# Side-chain replacements in a minibinder against a DUF4167 protein

A helix-borne phenylalanine was the most distinctive residue of the site, with several side chains of the starting binder gathered around its ring. It belonged to the target, a DUF4167 domain-containing protein from Rhodobacterales, of which this sequence may represent one domain.

Target: MDANKKTETNLEVEILVAHQNNDGLKLAELYAEAAYNSSNSDKACFFMVNAYTIALENRHPDTLSFFQSLKKYDRES

Starting binder: SRELRELAERLSPEEFRREVDRRAGPGPPSKEERRAFMAFLLSFVAAADSDEAVREATRAARVYRARAEEGARQ

Co-folded model of the target and the binder:
């Protein structure tokens, strides 16, 4: 599988599509992937805050993992 | 959409913060209003060319996160 072709721009488009489809579980995963792929730490934080928020609202099975990732962004400064 | 992207490109960080505050309103937003707001934040971040703009969008997202955490404890 060729997962190397995803960029921040492609993920942002996928996120907008997932918003239109009301797919909360997919949204949380896409925001988390965008955070992982972001080279800008301020943008990474923005994406992970949203991933956690949506995961919490939708009871995503990875909610705790997202929370732990977000604590690193919040606590490191 | 094109209109949100064009608006985001024209707003200063100060104007963006004011617009966010106007849209937030009192009380919890509906799911539809939250989705539209989050899409607006994303459009602003995608068009942003300063760290200040990204941090303003993140602060708005943190307010919504705190509300989600309160709701989950109920």
């Amino acid at each position: 599988m060729d997962a190397n072709k995803k960029t921040e721009t492609n993920l942002e488009v996928e996120i907008l599509v997932a918003h239109q489809n009301n797919d909360g579980l997919k949204l949380a995963e896409l925001y988390a992937e965008a955070a992982y792929n972001s080279s800008n730490s301020d943008k990474a934080c923005f994406f992970m805050v949203n991933a956690y928020t949506i995961a919490l609202e939708n009871r995503h099975p990875d909610t705790l993992s997202f929370f732990q990732s977000l604590k690193k962004y919040d606590r490191e400064s | 959409s094109r209109e949100l992207r064009e608006l985001a490109e024209r707003l200063s960080p100060e104007e963006f913060r004011r617009e966010v505050d106007r849209r937030a309103g009192p009380g919890p937003p509906s799911k539809e209003e939250r989705r539209a707001f989050m899409a607006f934040l994303l459009s602003f971040v995608a068009a942003a060319d300063s760290d200040e703009a990204v941090r303003e969008a993140t602060r708005a997202a943190r307010v919504y996160r705190a509300r989600a955490e309160e709701g989950a404890r109920q």

All structures and outcomes here were computed, with each verdict drawn from a predicted interface rather than an assay.

The 74-residue binder used its third and fourth helices. Its L41, V45, A57, T58 and A61 surrounded the target phenylalanine, F46, while its arginines formed salt bridges with target D42, E57 and D74. Each step altered the best design so far, termed the template.

## 1. L41→K, R55→Q and A57→G

With these replacements, the binder was predicted to hold the target far less firmly. Binder L41 and A57 had rested against target F46, and R55 had paired with target D42. The variant had no reliable placement. A charge beside the aromatic ring, a helix-loosening glycine or the lost ion pair could each have been responsible.

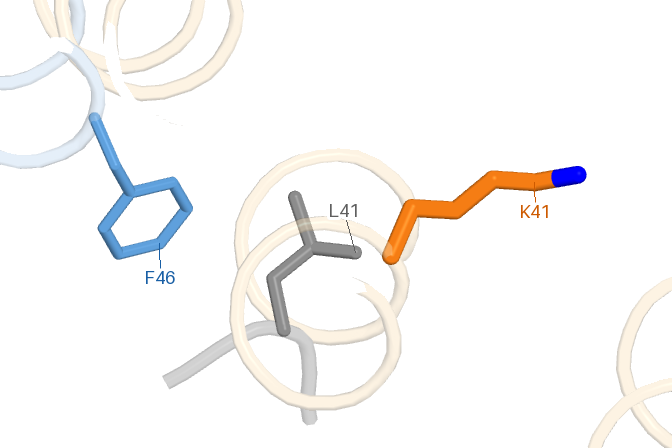
L41→K is overlaid on the template's pose near target F46, with the old side chain gray, the new one orange and target residues blue. The close-ups each come from a single predicted structure, whose polar contacts are dashed; the text follows the consensus of the predictions, so the two can differ.

## 2. L42→I, R55→L and R65→V

The main point about this set was that it greatly weakened the modelled interaction. Binder L42 had lain against target I15 and L16, while R55 and R65 had bridged to target D42 and D74, respectively. No dependable pose emerged. The aliphatic substitutes could not pair with acids, and isoleucine's branching near the backbone may have fitted poorly.

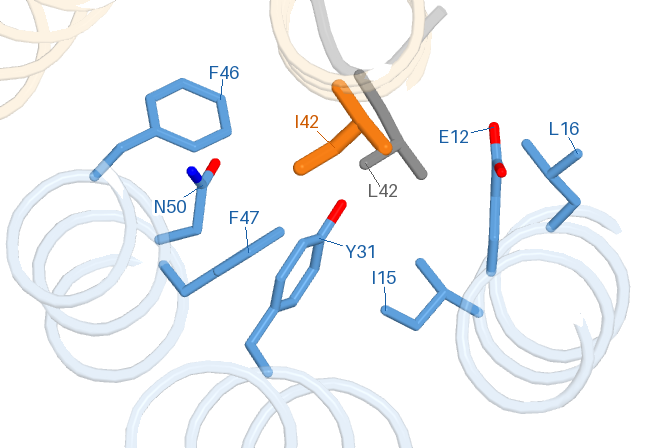
L42→I is shown among target I15, L16, Y31, F46 and F47.

## 3. V54→G and R62→I

Carrying this pair, the binder was expected to bind far worse than the template. Binder V54 had met target D42 and K43, and R62 had lain along target V49 while pairing with D74. The new arrangement was uncertain, but glycine offered no side chain for packing and isoleucine no charge.

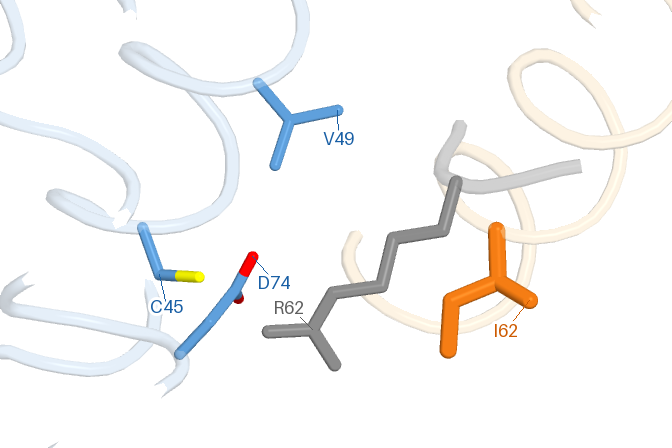
R62→I is overlaid on the template's pose beside target C45, V49 and D74.

## 4. K31→P and A39→E

With these replacements, the binder held the target more firmly in the prediction, and it became the template. On helix 3, A39 had only grazed target L16, whereas E39 lay against target H19. Position 31 made no steady contact in either form, although proline may have suited the beginning of the helix.

Elsewhere, binder D49 gained a salt bridge to target K43. The V45 contact with target K43, the R55 bridge to target D42 and the T58 contact with target F46 lapsed. Neither replacement could be credited alone.

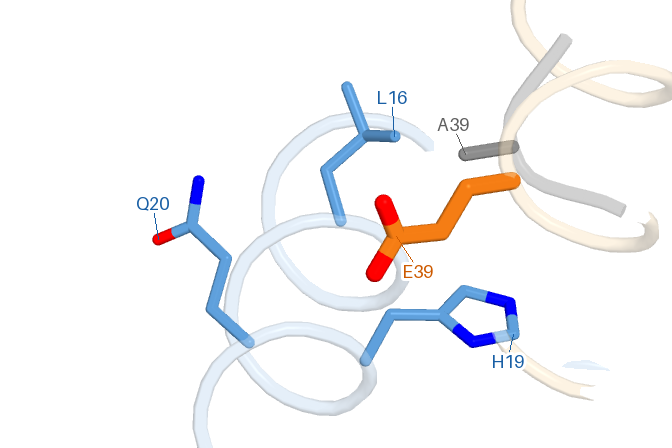
A39→E is shown with target L16, H19 and Q20.

## 5. R34→T, L41→Y and D51→T

What mattered about this set was that it left the predicted interaction about the same, so the template stood. Binder T34 gave up arginine's salt bridge to target E57, Y41 retained the contact with target F46, and T51 removed a negative charge near target D42. The effects were either small or mutually cancelling.

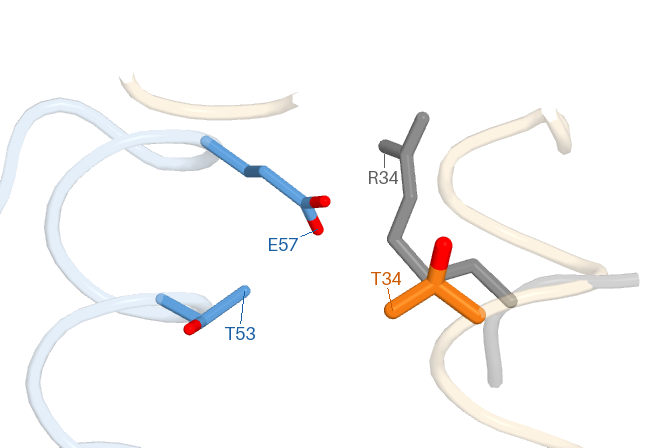
R34→T is shown beside target T53 and E57.

## 6. R35→K and E39→R

Carrying these replacements, the binder was predicted to bind worse than the template. Binder R35 had brushed target H19 and N22, and K35 brushed only N22. R39 lay against target H19 as the glutamate had. The charge reversal may have been unfavorable, but such similar contacts did not explain the decline.

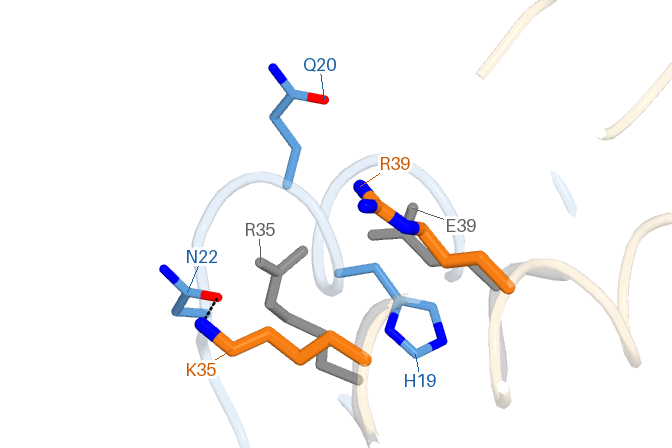
R35→K and E39→R are shown with target H19, Q20 and N22.

## 7. R5→I, L42→W and S43→A

With this set, the modelled binder held the target far less firmly. Binder R5, on helix 1, and S43 had only skimmed target L16, whereas L42 had fitted against target I15 and L16. The variant could not be placed with confidence. Crowding by the much larger tryptophan was a plausible cause.

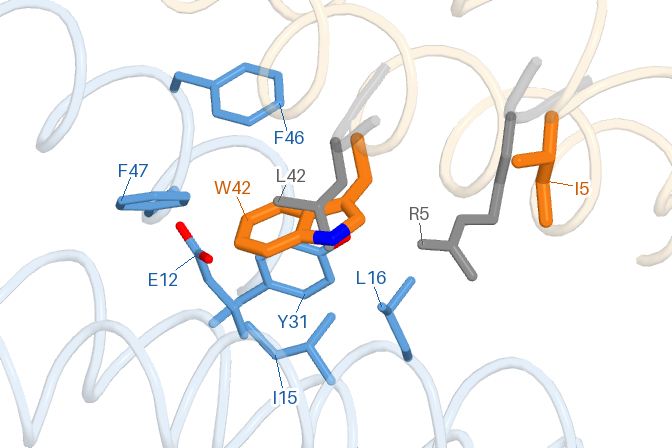
L42→W and R5→I are shown with target E12, I15, L16 and F46.

## 8. A57→K and R65→Q

The notable thing about this pair was that it sharply weakened the computed interaction. Binder A57 had sat against target F46, and R65 had lain across target Y52 and L70 while pairing with D74. Without a trustworthy pose, the cause could only be inferred: lysine may have crowded the ring, and neutral glutamine could not preserve the salt bridge.

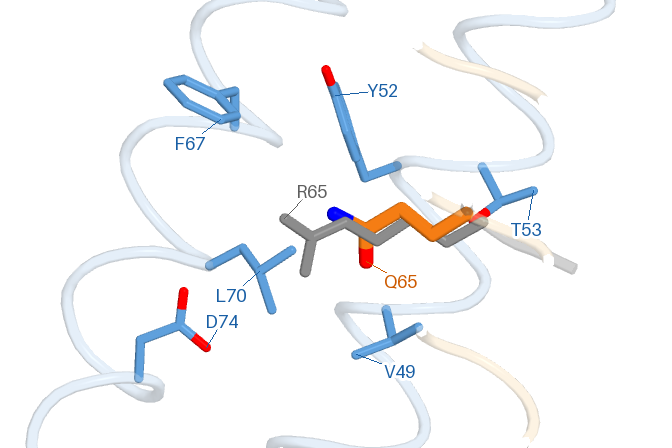
R65→Q is shown among target V49, Y52, L70 and D74.

## 9. V54→K and E69→Y

Carrying both replacements, the binder was expected to bind far worse than the template. Binder V54 had adjoined target D42 and K43, while E69 had hydrogen-bonded to target Y52 and touched L56. The new contacts were unresolved. Lysine may have been repelled by target K43, and tyrosine may have been too bulky.

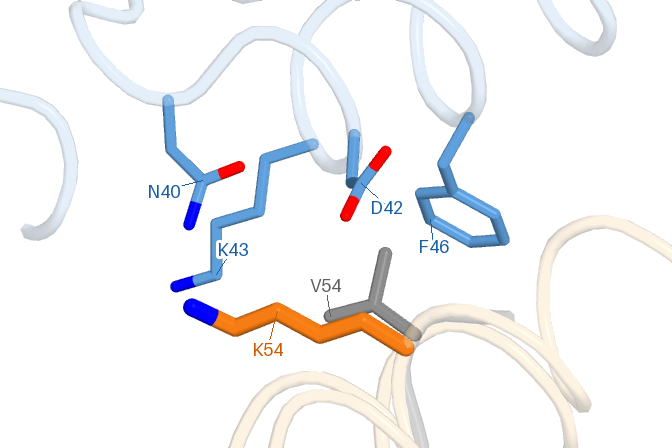
V54→K is overlaid on the template's pose near target N40, D42, K43 and F46.

## 10. R34→L, E39→A and Y64→L

With these replacements, the binder was predicted to hold the target about as firmly, and the template was kept. Binder L34 traded a salt bridge for packing against target T53, I54 and E57, perhaps an even exchange. A39 still met target H19, position 64 remained marginal to target T53, and M38 gained contact with target Y31. Glutamate at 39 thus appeared dispensable here.

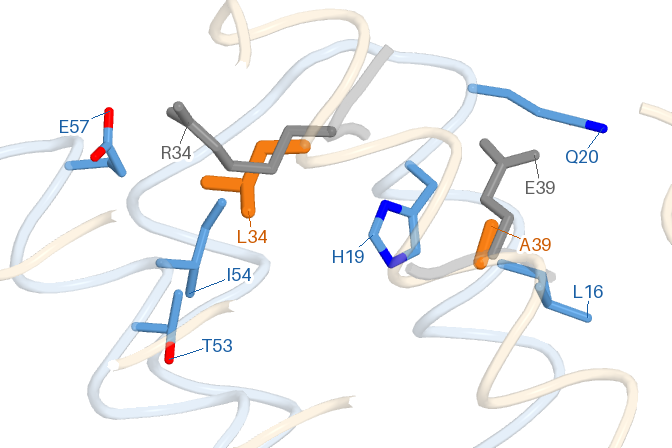
R34→L and E39→A are shown with target H19, T53, I54 and E57.

## 11. R5→E and L42→A

The essential result for this pair was a much weaker predicted interaction. Binder R5 had been peripheral to target L16, while shortening L42 removed carbon atoms that had covered target I15 and L16. No credible pose remained. Isoleucine, tryptophan and alanine at 42 had now all accompanied large losses, suggesting a need for leucine's shape, although none was tested alone.

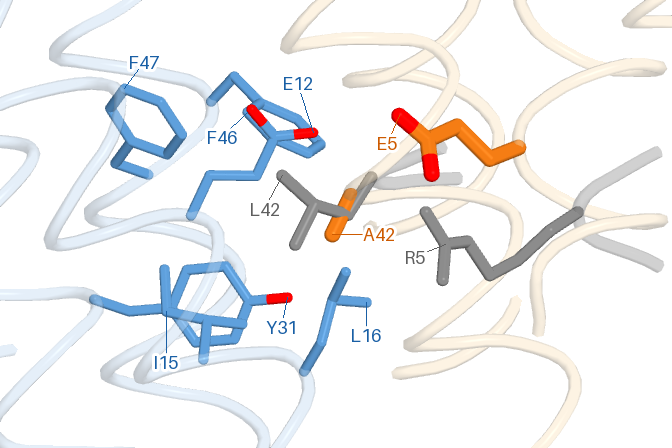
L42→A and R5→E are shown with target E12, I15, L16 and Y31.

## 12. R34→L and E39→K

Carrying this pair, the binder was computed to bind like the template, which was retained. Binder L34 again met target T53, I54 and E57, and K39 kept the contact with target H19. R55 recovered its bridge to target D42, while D49 lost its bridge to target K43.

Binder L42 also ceased to pack against target I15 and L16, so those contacts may not fully explain its apparent importance. The tolerance of lysine at 39 argued against blaming positive charge alone in step 6.

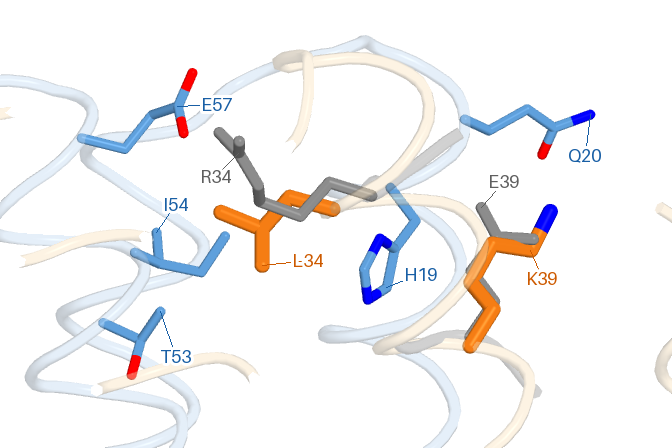
R34→L and E39→K are shown with target H19, Q20, T53, I54 and E57.

## 13. M38→A and T58→G

With these truncations, the binder held the target far less firmly in the model. Binder M38 had reached target N50 and I54, whereas T58 had lightly touched target D42, C45, F46 and V49. The variant's position was uncertain. Alanine probably left a gap where methionine had fitted, and glycine may have destabilized helix 4.

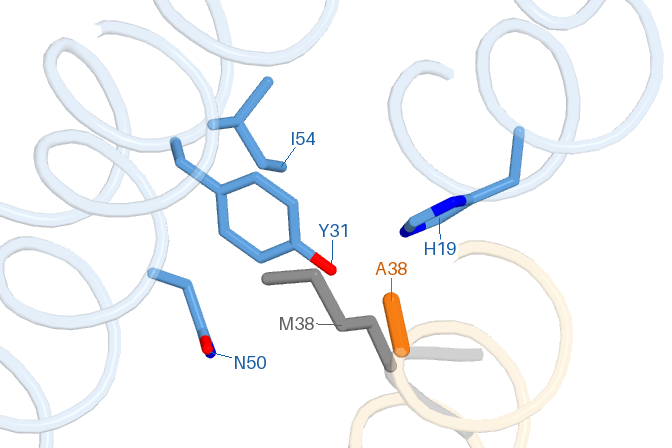
M38→A is overlaid on the template's pose among target H19, Y31, N50 and I54.

## 14. A46→I and A68→V

The main point about this pair was that it strengthened the predicted interaction, and both replacements entered the template. Binder I46 rested against target E12, which alanine had scarcely reached. V68 extended alanine's contact with target E57 to T53 and L56. The larger nonpolar side chains plausibly filled spare space, outweighing the loss of binder D49's bridge to target K43.

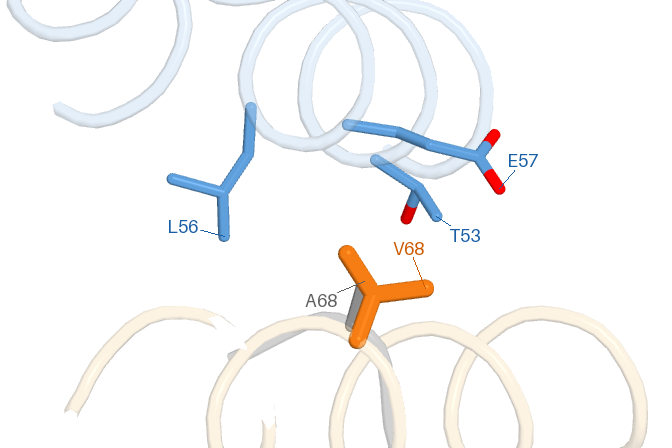
A68→V is shown beside target T53, L56 and E57.

## 15. R35→T and E69→V

Carrying these replacements, the binder was expected to bind like the template, and neither was adopted. Binder R35 had lain against target N22, which T35 only brushed. V69 lost the hydrogen bond to target Y52 and most of the contact with Y52 and L56. Both polar residues seemed replaceable, which pointed to lysine at 54 or tyrosine's bulk as the trouble in step 9.

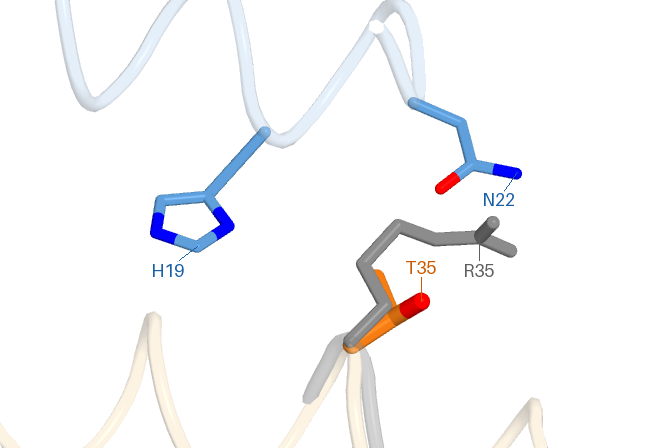
R35→T is shown near target H19 and N22.

## 16. R34→L, S43→L and A72→L

With these leucines, the binder was predicted to hold the target more firmly, and it became the template. Binder L43 settled against target L16, which serine had merely skimmed, and L72 met target L56 as alanine had. L34 lay against target T53 and E57 without the former salt bridge.

Binder M38 gained target Y31, D51 no longer sat close to the like-charged target D42, and Y64 lost its contact with target T53 and its hydrogen bond to E57. Since L34 had appeared in neutral variants, added nonpolar surface at 43 or 72 was the likelier benefit.

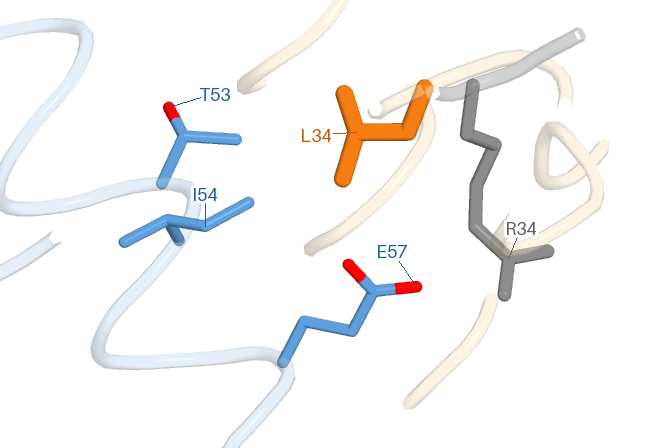
R34→L is shown with target T53, I54 and E57.

## 17. L41→V and I46→S

What mattered about this pair was that it left the modelled interaction essentially unchanged, so the template stood. Binder V41 still met target F46, and S46 exchanged packing for a hydrogen bond to target E12. Binder D49 and R65 gained bridges to target K43 and D74, respectively, and R65 also reached target V49. These contacts may have compensated for the smaller side chains.

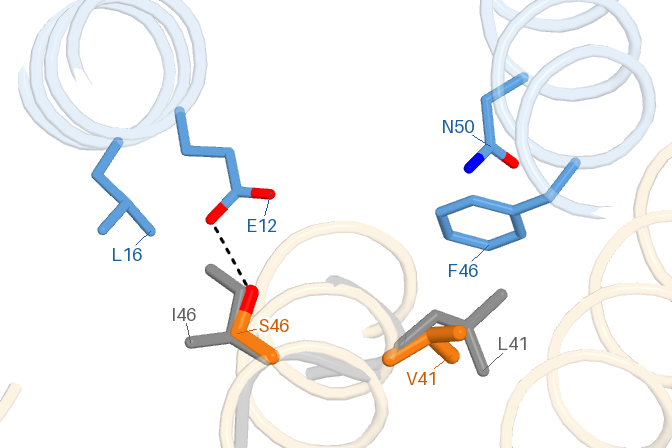
L41→V and I46→S are shown with target E12, L16, F46 and N50.

## The resulting design and the target's preferences

The best design came from step 16 and ranked far above the start, with a confidently predicted interface. It carried K31→P, R34→L, A39→E, S43→L, A46→I, A68→V and A72→L.

Its sequence: SRELRELAERLSPEEFRREVDRRAGPGPPSPEELRAFMEFLLLFVIAADSDEAVREATRAARVYRARVEEGLRQ

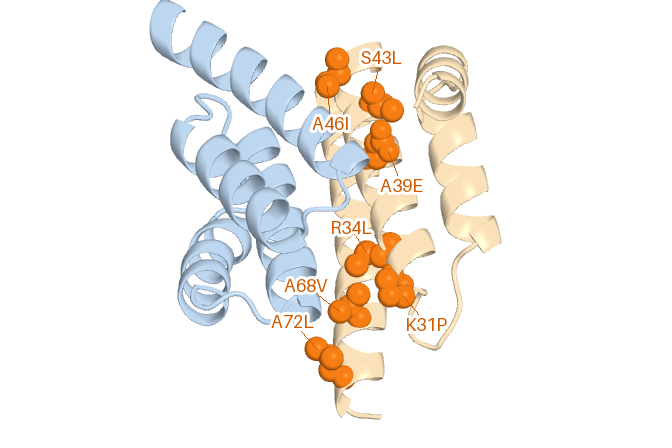
The whole final complex is shown with the target pale blue, the binder pale orange and side chains differing from the start as orange spheres.

Because replacements came in groups, preferences at single positions remained inferences. At the center, the predictions favored binder leucine at 42 against target I15 and L16, methionine at 38 against target Y31, N50 and I54, and valine at 54 beside target D42 and K43. Around target F46 they favored alanine at 57 and a hydrophobic or aromatic residue at 41, alongside the unvaried V45. They also favored keeping arginine at 62, paired with target D74, and at 65, along target Y52 and L70.

Toward the edges, predicted gains accompanied larger nonpolar side chains at binder 43, facing target L16, and at 68 and 72, facing target L56. Positions 34, 35, 39, 46 and 69 each accepted more than one chemistry. The predictions disfavored combinations that reshaped L42, shortened M38, removed R62 or R65, put lysine at 41, 54 or 57, or introduced glycine into helix 4.